# Mutating a minibinder against bacterial thioredoxin

Target, bacterial thioredoxin: MATELNKTTFKSEIIDAKANALVDFYAPWCGPCRMMGPIIDSLAAKFPNAKIVKVNIDESPEIAEAYNVSVIPTLVFFKGGEAVNTQVGVVAEAELAKQIQEML

Starting design, an 83-residue minibinder: GEEEKKKYIQALAKSGGKYYFFASRKKAPKDKEAAKKMLKEIFKKALKNLDKDIEFIEEFVFEEDVDEEEYEKSLEEIKKIIQ

A model of the two together, with the target as the first chain:
């Protein structure tokens, strides 16, 4: 199960750590996010050395604002603590796995 | 003062041969044409290839207390489309 970050842990684990990471921005009420969640959890298990985390945009609205997240799910790749790629909407597991291997 | 229930808009769209299935974080306007305009603006912001035709296959407004069984059924139908 992918770790959920809030404002404090996002800062420490992604920004301050200058992490390479995949962040799933989601909300509990969001049907498309329900499709994405199991895929994210599966990939977190398949790539244990990759930092794959999630952010609840209702709990952490300031993070969503900082990265211009207006639709969900939105998947953002981070390199060295900087956002470098954004995927909007549900993404198939095979495609996302390929991107994880290329970018993390 | 906000309303008792928030309304969200969910969209299944096709552009450039790819499906996009997402929900808007923003409250859906009541007017149908305003809701479509909002979806176009959201798509424009979220997707860099907006010079391609955008086909909205399904869109619907739902409240945060939607009937879970009915909603899950609709998600299963969309899953068949995008697979």
């Amino acid at each position: 199960m992918a770790t959920e970050l809030n404002k404090t842990t996002f800062k420490s684990e992604i920004i301050d750590a200058k992490a390479n990471a995949l962040v799933d921005f989601y909300a509990p009420w969001c049907g498309p996010c329900r499709m994405m969640g199991p895929i994210i959890d599966s990939l977190a298990a398949k790539f244990p050395n990759a930092k794959i985390v999630k952010v609840n945009i209702d709990e952490s609205p300031e993070i969503a604002e900082a990265y211009n997240v207006s639709v969900i799910p939105t998947l953002v790749f981070f390199k060295g603590g900087e956002a470098v790629n954004t995927q909007v909407g549900v993404v198939a597991e095979a495609e996302l796995a390929k991107q994880i291997q290329e970018m993390l | 003062g906000e309303e008792e229930k928030k309304k969200y808009i969910q969209a299944l769209a096709k552009s450039g041969g790819k499906y996009y299935f997402f929900a808007s974080r923003k409250k859906a306007p009541k007017d149908k044409e305003a809701a479509k305009k909002m979806l176009k603006e959201i798509f424009k912001k979220a997707l860099k290839n907006l010079d391609k035709d955008i086909e909205f296959i399904e869109e619907f407004v739902f409240e945060e207390d939607v009937d879970e069984e009915e909603y899950e059924k609709s998600l299963e139908e969309i899953k068949k489309i995008i697979q």

The site comprised the target's W29–M35 segment and the loops around V71 and V90. Binder strand 2 formed backbone hydrogen bonds with target S70, I72 and V90, while helix 1 covered V71 and V88 and helix 2 lay against G31, R34 and M35. All structures and binding outcomes here were computed, not measured. Each step mutated the working design, the best one up to that point.

## Step 1: F21Y, K26A and Y71L

Predicted binding was essentially unchanged, and the mutations were not kept. Y21 preserved the phenylalanine's contacts with target P32, M35 and V90, suggesting room for a hydroxyl. L71 still touched target R34 but lost the hydrogen bond to G31, while binder R25 gained a salt bridge to target D58. Position 26 made no lasting contact.

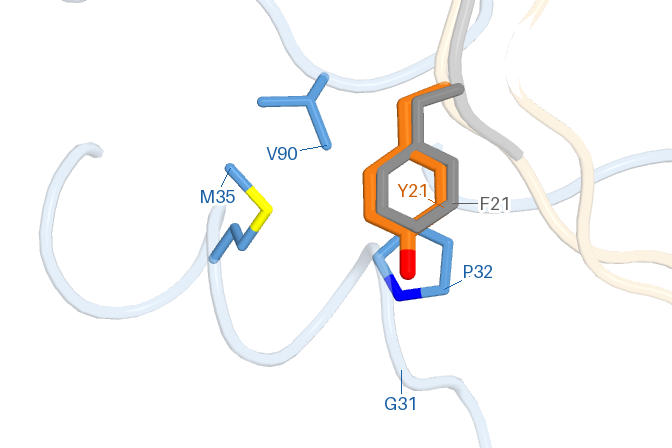
F21Y, with the old side chain gray, the new one orange, and target G31, P32, M35 and V90 blue. Each close-up shows one of several predicted models, with close polar atoms joined by dashes; the text follows the consensus of the predictions, so the two can differ.

## Step 2: Y8M and L75A

Predicted binding was greatly reduced. Y8 in strand 1 had rested on target W29, and L75 in helix 2 on G31. The variant could not be placed reliably, perhaps because it lost both an aromatic contact and hydrophobic bulk.

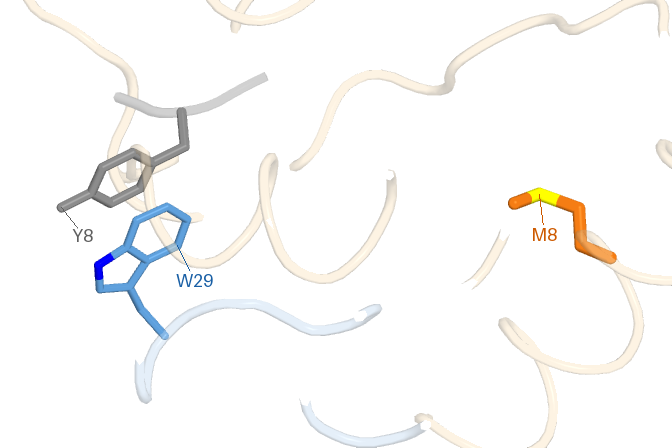
Y8M beside target W29, overlaid on the working design's pose.

## Step 3: S24I, L47A and E72Q

This variant was a much poorer predicted binder, with no dependable pose. L47A shortened a side chain that had met target V88, E72Q removed the charge paired with R34, and S24I added bulk near W29, S70 and V71. Any of them could have contributed.

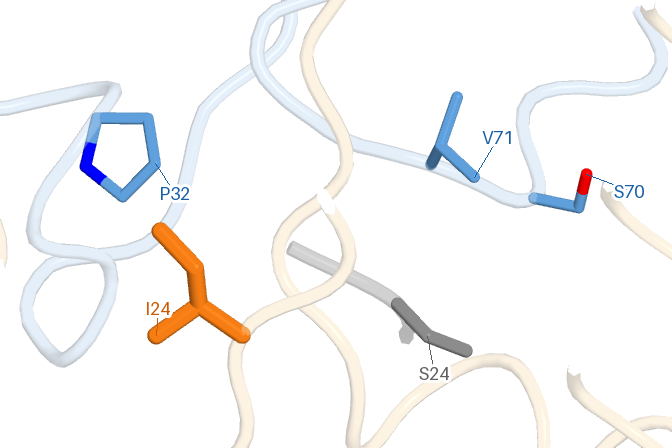
S24I with target P32, S70 and V71, overlaid on the working design's pose.

## Step 4: Q10R, F21M and L75H

These mutations were expected to hurt binding. The new contacts were uncertain, but flexible methionine may have replaced the ring poorly against target P32, M35 and V90. The other mutations put a charge and a polar ring near target G31.

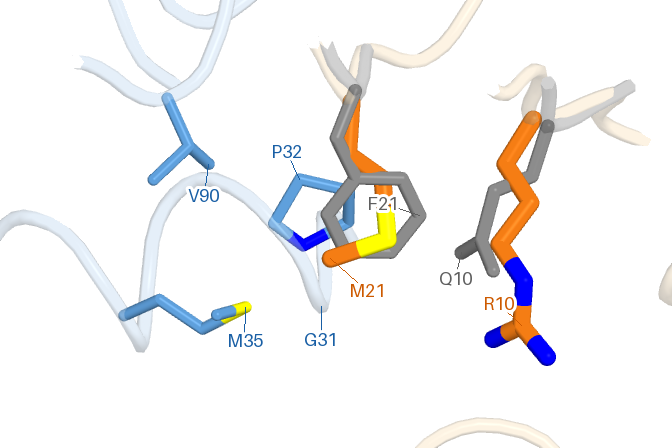
F21M and Q10R with target G31, P32, M35 and V90.

## Step 5: F62Y and E68S

Predicted binding stayed about level, so the starting design remained the working design. Position 62 in strand 3 lost a faint contact with target W29. Serine gave up E68's salt bridge to target R34, suggesting that this pairing was dispensable, possibly because binder E72 also engaged that arginine.

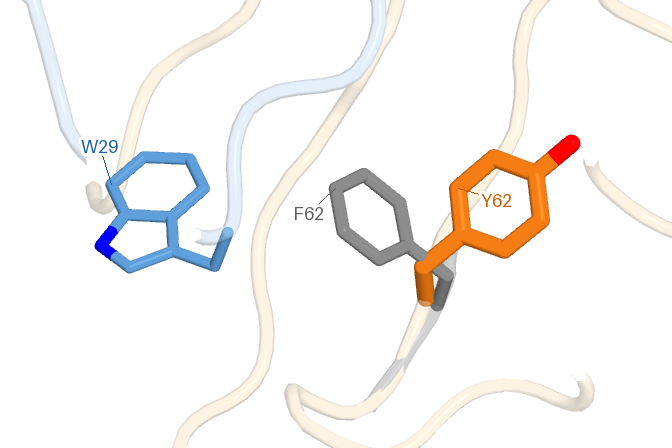
F62Y beside target W29.

## Step 6: Q10D and A23V

The pair sharply reduced predicted binding and left the pose unresolved. Q10 had grazed target G31 and P32, which offer a carboxylate no charged partner. A23 had formed a backbone hydrogen bond with target I72, which valine could in principle retain. The two effects could not be separated here.

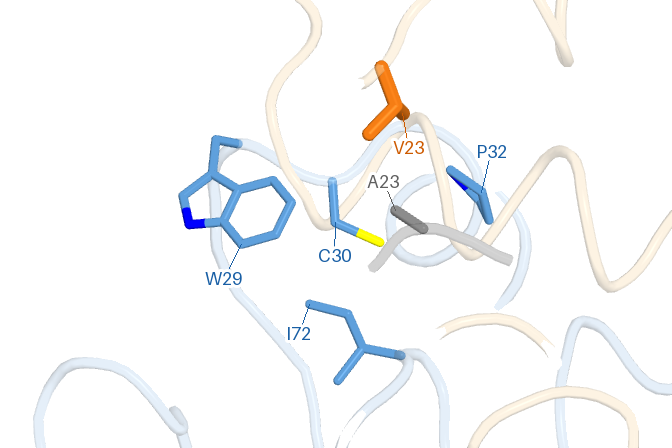
A23V with target W29, C30, P32 and I72, overlaid on the working design's pose.

## Step 7: Y20H, E68Q and Y71R

The result was a far poorer predicted binder that could not be positioned with confidence. Y20 had only brushed target V88. Since Y71 and E68 had each been replaced without overall loss, the cause may have been histidine at 20, or adding a positive charge beside target R34 while removing a negative one.

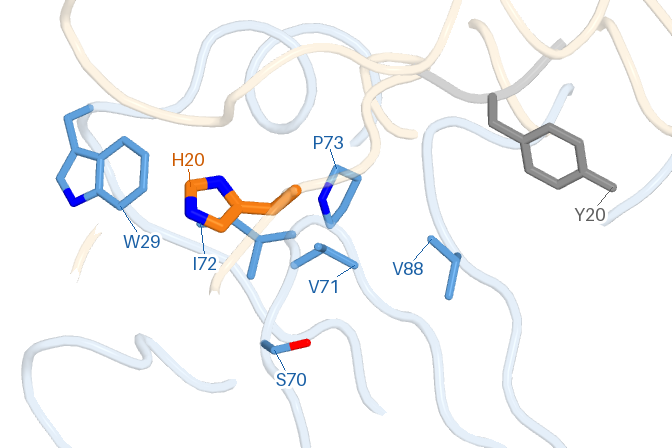
Y20H with target W29, S70–P73 and V88, overlaid on the working design's pose.

## Step 8: E68K and I82D

Predicted binding fell steeply, and no reliable pose emerged. Lysine may have turned attraction to target R34 into repulsion. Aspartate placed a charge where I82 had lightly touched the target's nonpolar M35.

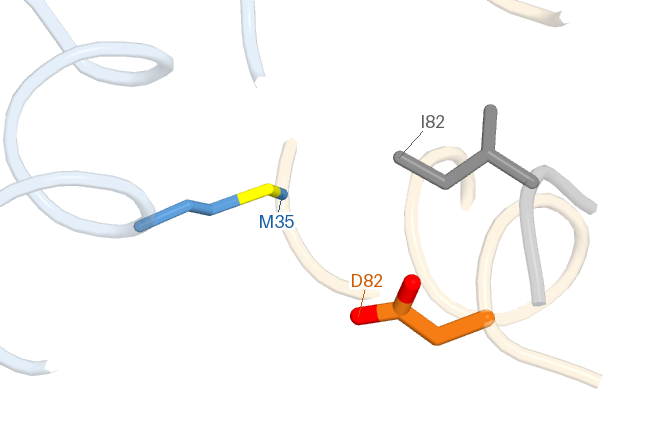
I82D beside target M35, overlaid on the working design's pose.

## Step 9: Q10F and K79R

This variant was a poorer predicted binder. F10 settled against target P32, which glutamine had only skimmed, and R79 kept the lysine's contact with M35. Binder R25 shifted much as in step 1. The contacts did not explain the decline.

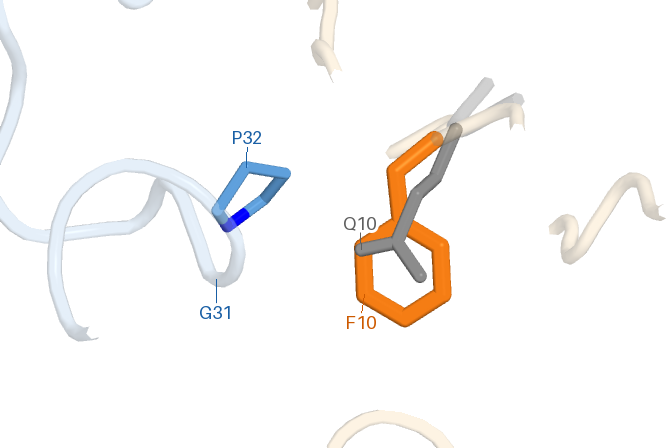
Q10F beside target G31 and P32.

## Step 10: F21L, F22M and R25Y

Together these were expected to hurt binding severely. All lay in strand 2, where F21 had covered target P32, M35 and V90, F22 had met V71, and R25 had reached I57 and S70. Reshaping so much of the strand probably spoiled its fit, although the new pose was too uncertain to show how.

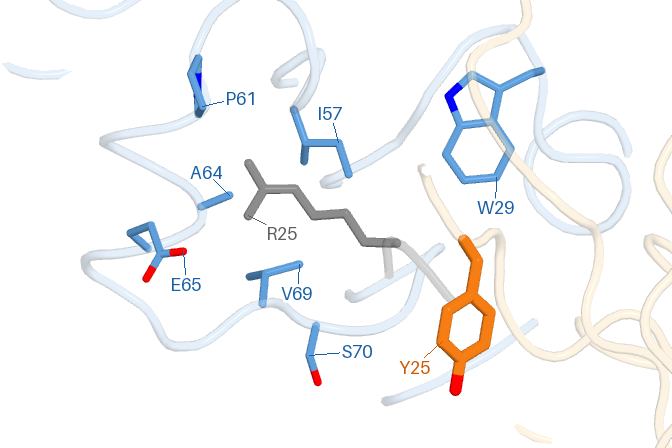
R25Y with target residues including W29, I57 and S70, overlaid on the working design's pose.

## Step 11: S24A and L39I

Predicted binding improved, and this variant became the working design. Position 24 still only grazed target W29, S70 and V71, and position 39 in helix 1 made no stable contact. Binder F22 gained target G89, while R25 exchanged I57 and its backbone bond to S70 for W29 and a salt bridge with D58. That shift had also appeared in steps 1 and 9, so it was unlikely to explain the gain alone.

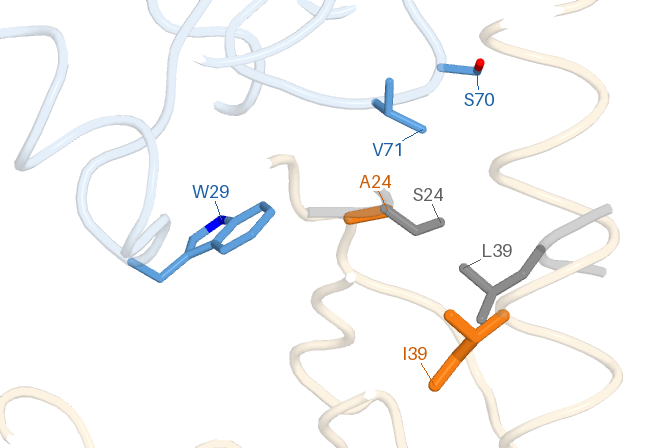
S24A and L39I with target W29, S70 and V71.

## Step 12: Y8V, A24I and A46G

Predicted binding was reduced. V8 still met target W29 and I24 pressed against V71, but G46 lost the alanine's contact with V71. Binder F43 also left V71, and F22 left V88 and G89. Extra bulk at 24 or a helix-weakening glycine may have loosened this side of the interface.

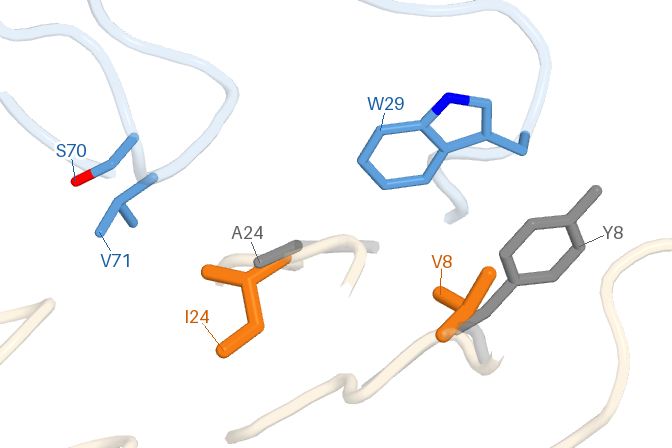
A24I and Y8V with target W29, S70 and V71.

## Step 13: A23L and E72R

This pair gave a much poorer predicted binder with no trustworthy pose. A23 had sat against target P32 while bonding to the I72 backbone, and leucine may have been too long there. E72R replaced the salt bridge to target R34 with a likely repulsion.

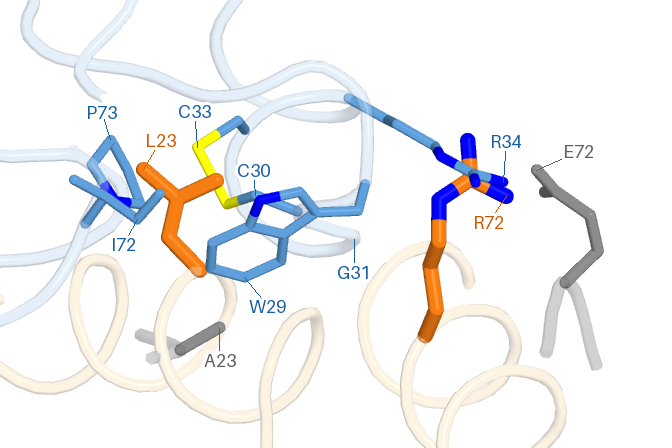
A23L and E72R with target residues including W29, C30, R34 and I72, overlaid on the working design's pose.

## Step 14: K7I, A11L and A23V

The variant was a better predicted binder, and all three mutations were carried forward. V23 kept the contact with target P32 and the backbone bond to I72 while also reaching W29 and C30. Positions 7 and 11 made no persistent target contact. Valine's fuller packing was thus a plausible cause, though not an isolated one, and the loss in step 6 probably reflected Q10D or the different surrounding sequence.

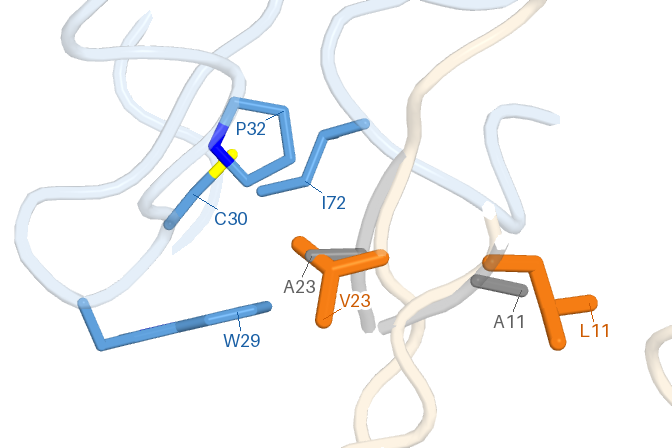
A23V and A11L with target W29, C30, P32 and I72.

## Step 15: K18Y, A24L and E68D

Predicted binding dropped greatly. Position 18 traded a marginal contact with target Q87 for one with E95, and L24 touched V71 as alanine had. The shorter D68 lost the salt bridge to target R34, and binder Y71 also left R34. Because step 5 had tolerated losing that bridge, crowding by L24 seemed the likelier cause.

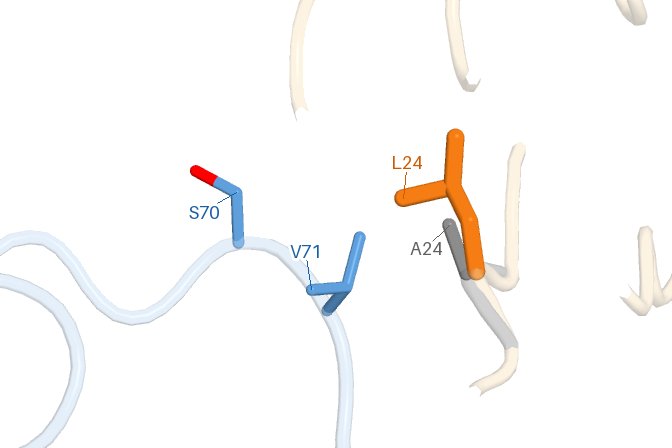
A24L beside target S70 and V71.

## Step 16: A35T, D53N and F62Y

These mutations were expected to help binding and were adopted. Y62 lightly touched target W29, whereas positions 35 in helix 1 and 53 in a loop had no steady contact. Binder K45 and A46 gained contacts with target S70 and V71, respectively, and Y71 lost R34. Helix 1 may have settled differently, but the contacts singled out no mutation, and F62Y had brought no gain alongside E68S.

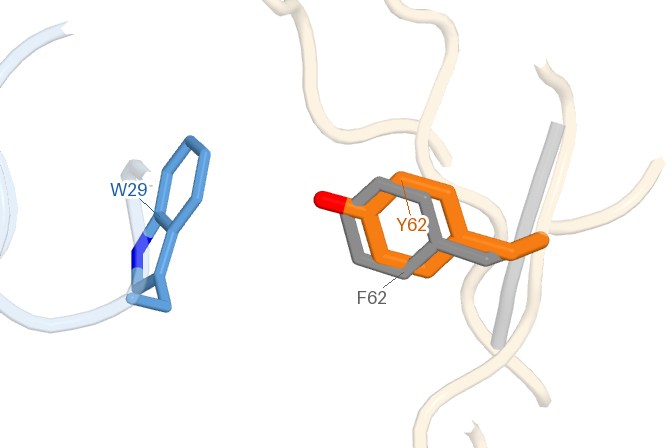
F62Y beside target W29.

## The final design and what the target favored

The step 16 variant was the best overall and a far better predicted binder than the start, with a confidently modelled interface. It carried K7I, A11L, A23V, S24A, A35T, L39I, D53N and F62Y.

Final design: GEEEKKIYIQLLAKSGGKYYFFVARKKAPKDKEATKKMIKEIFKKALKNLDKNIEFIEEFVYEEDVDEEEYEKSLEEIKKIIQ

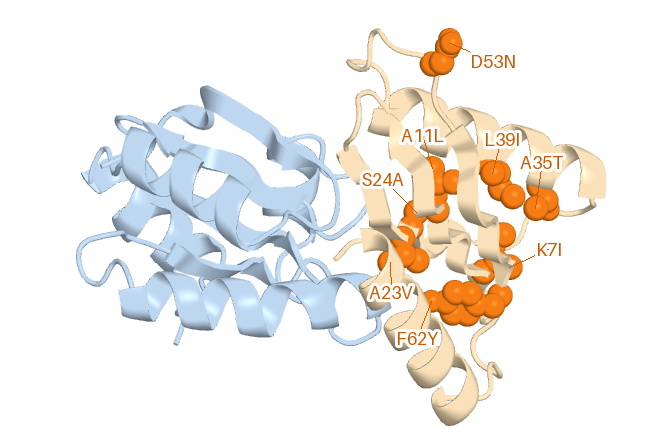
The final complex, with the target pale blue, the binder pale orange and the mutated side chains as orange spheres.

Because mutations always came in groups, preferences at single positions were inferences. The predictions favored an interface built on binder strand 2, with backbone hydrogen bonds to target I72 and V90. They favored an aromatic ring at binder position 21 over P32, M35 and V90, phenylalanine at 22 against V71, V88 and G89, and valine at 23 against W29, C30 and P32. A small alanine suited position 24, and arginine at 25 reached W29 and D58.

Around that strand, the best design kept Y8 on target W29, A46 on V71, acidic E72 paired with R34, and the aliphatic parts of L75, I78 and K79 on M35. The predictions disfavored variants with leucine at binder position 23, bulky residues at 24, replacements of Q10 or L75, or new positive charges facing target R34.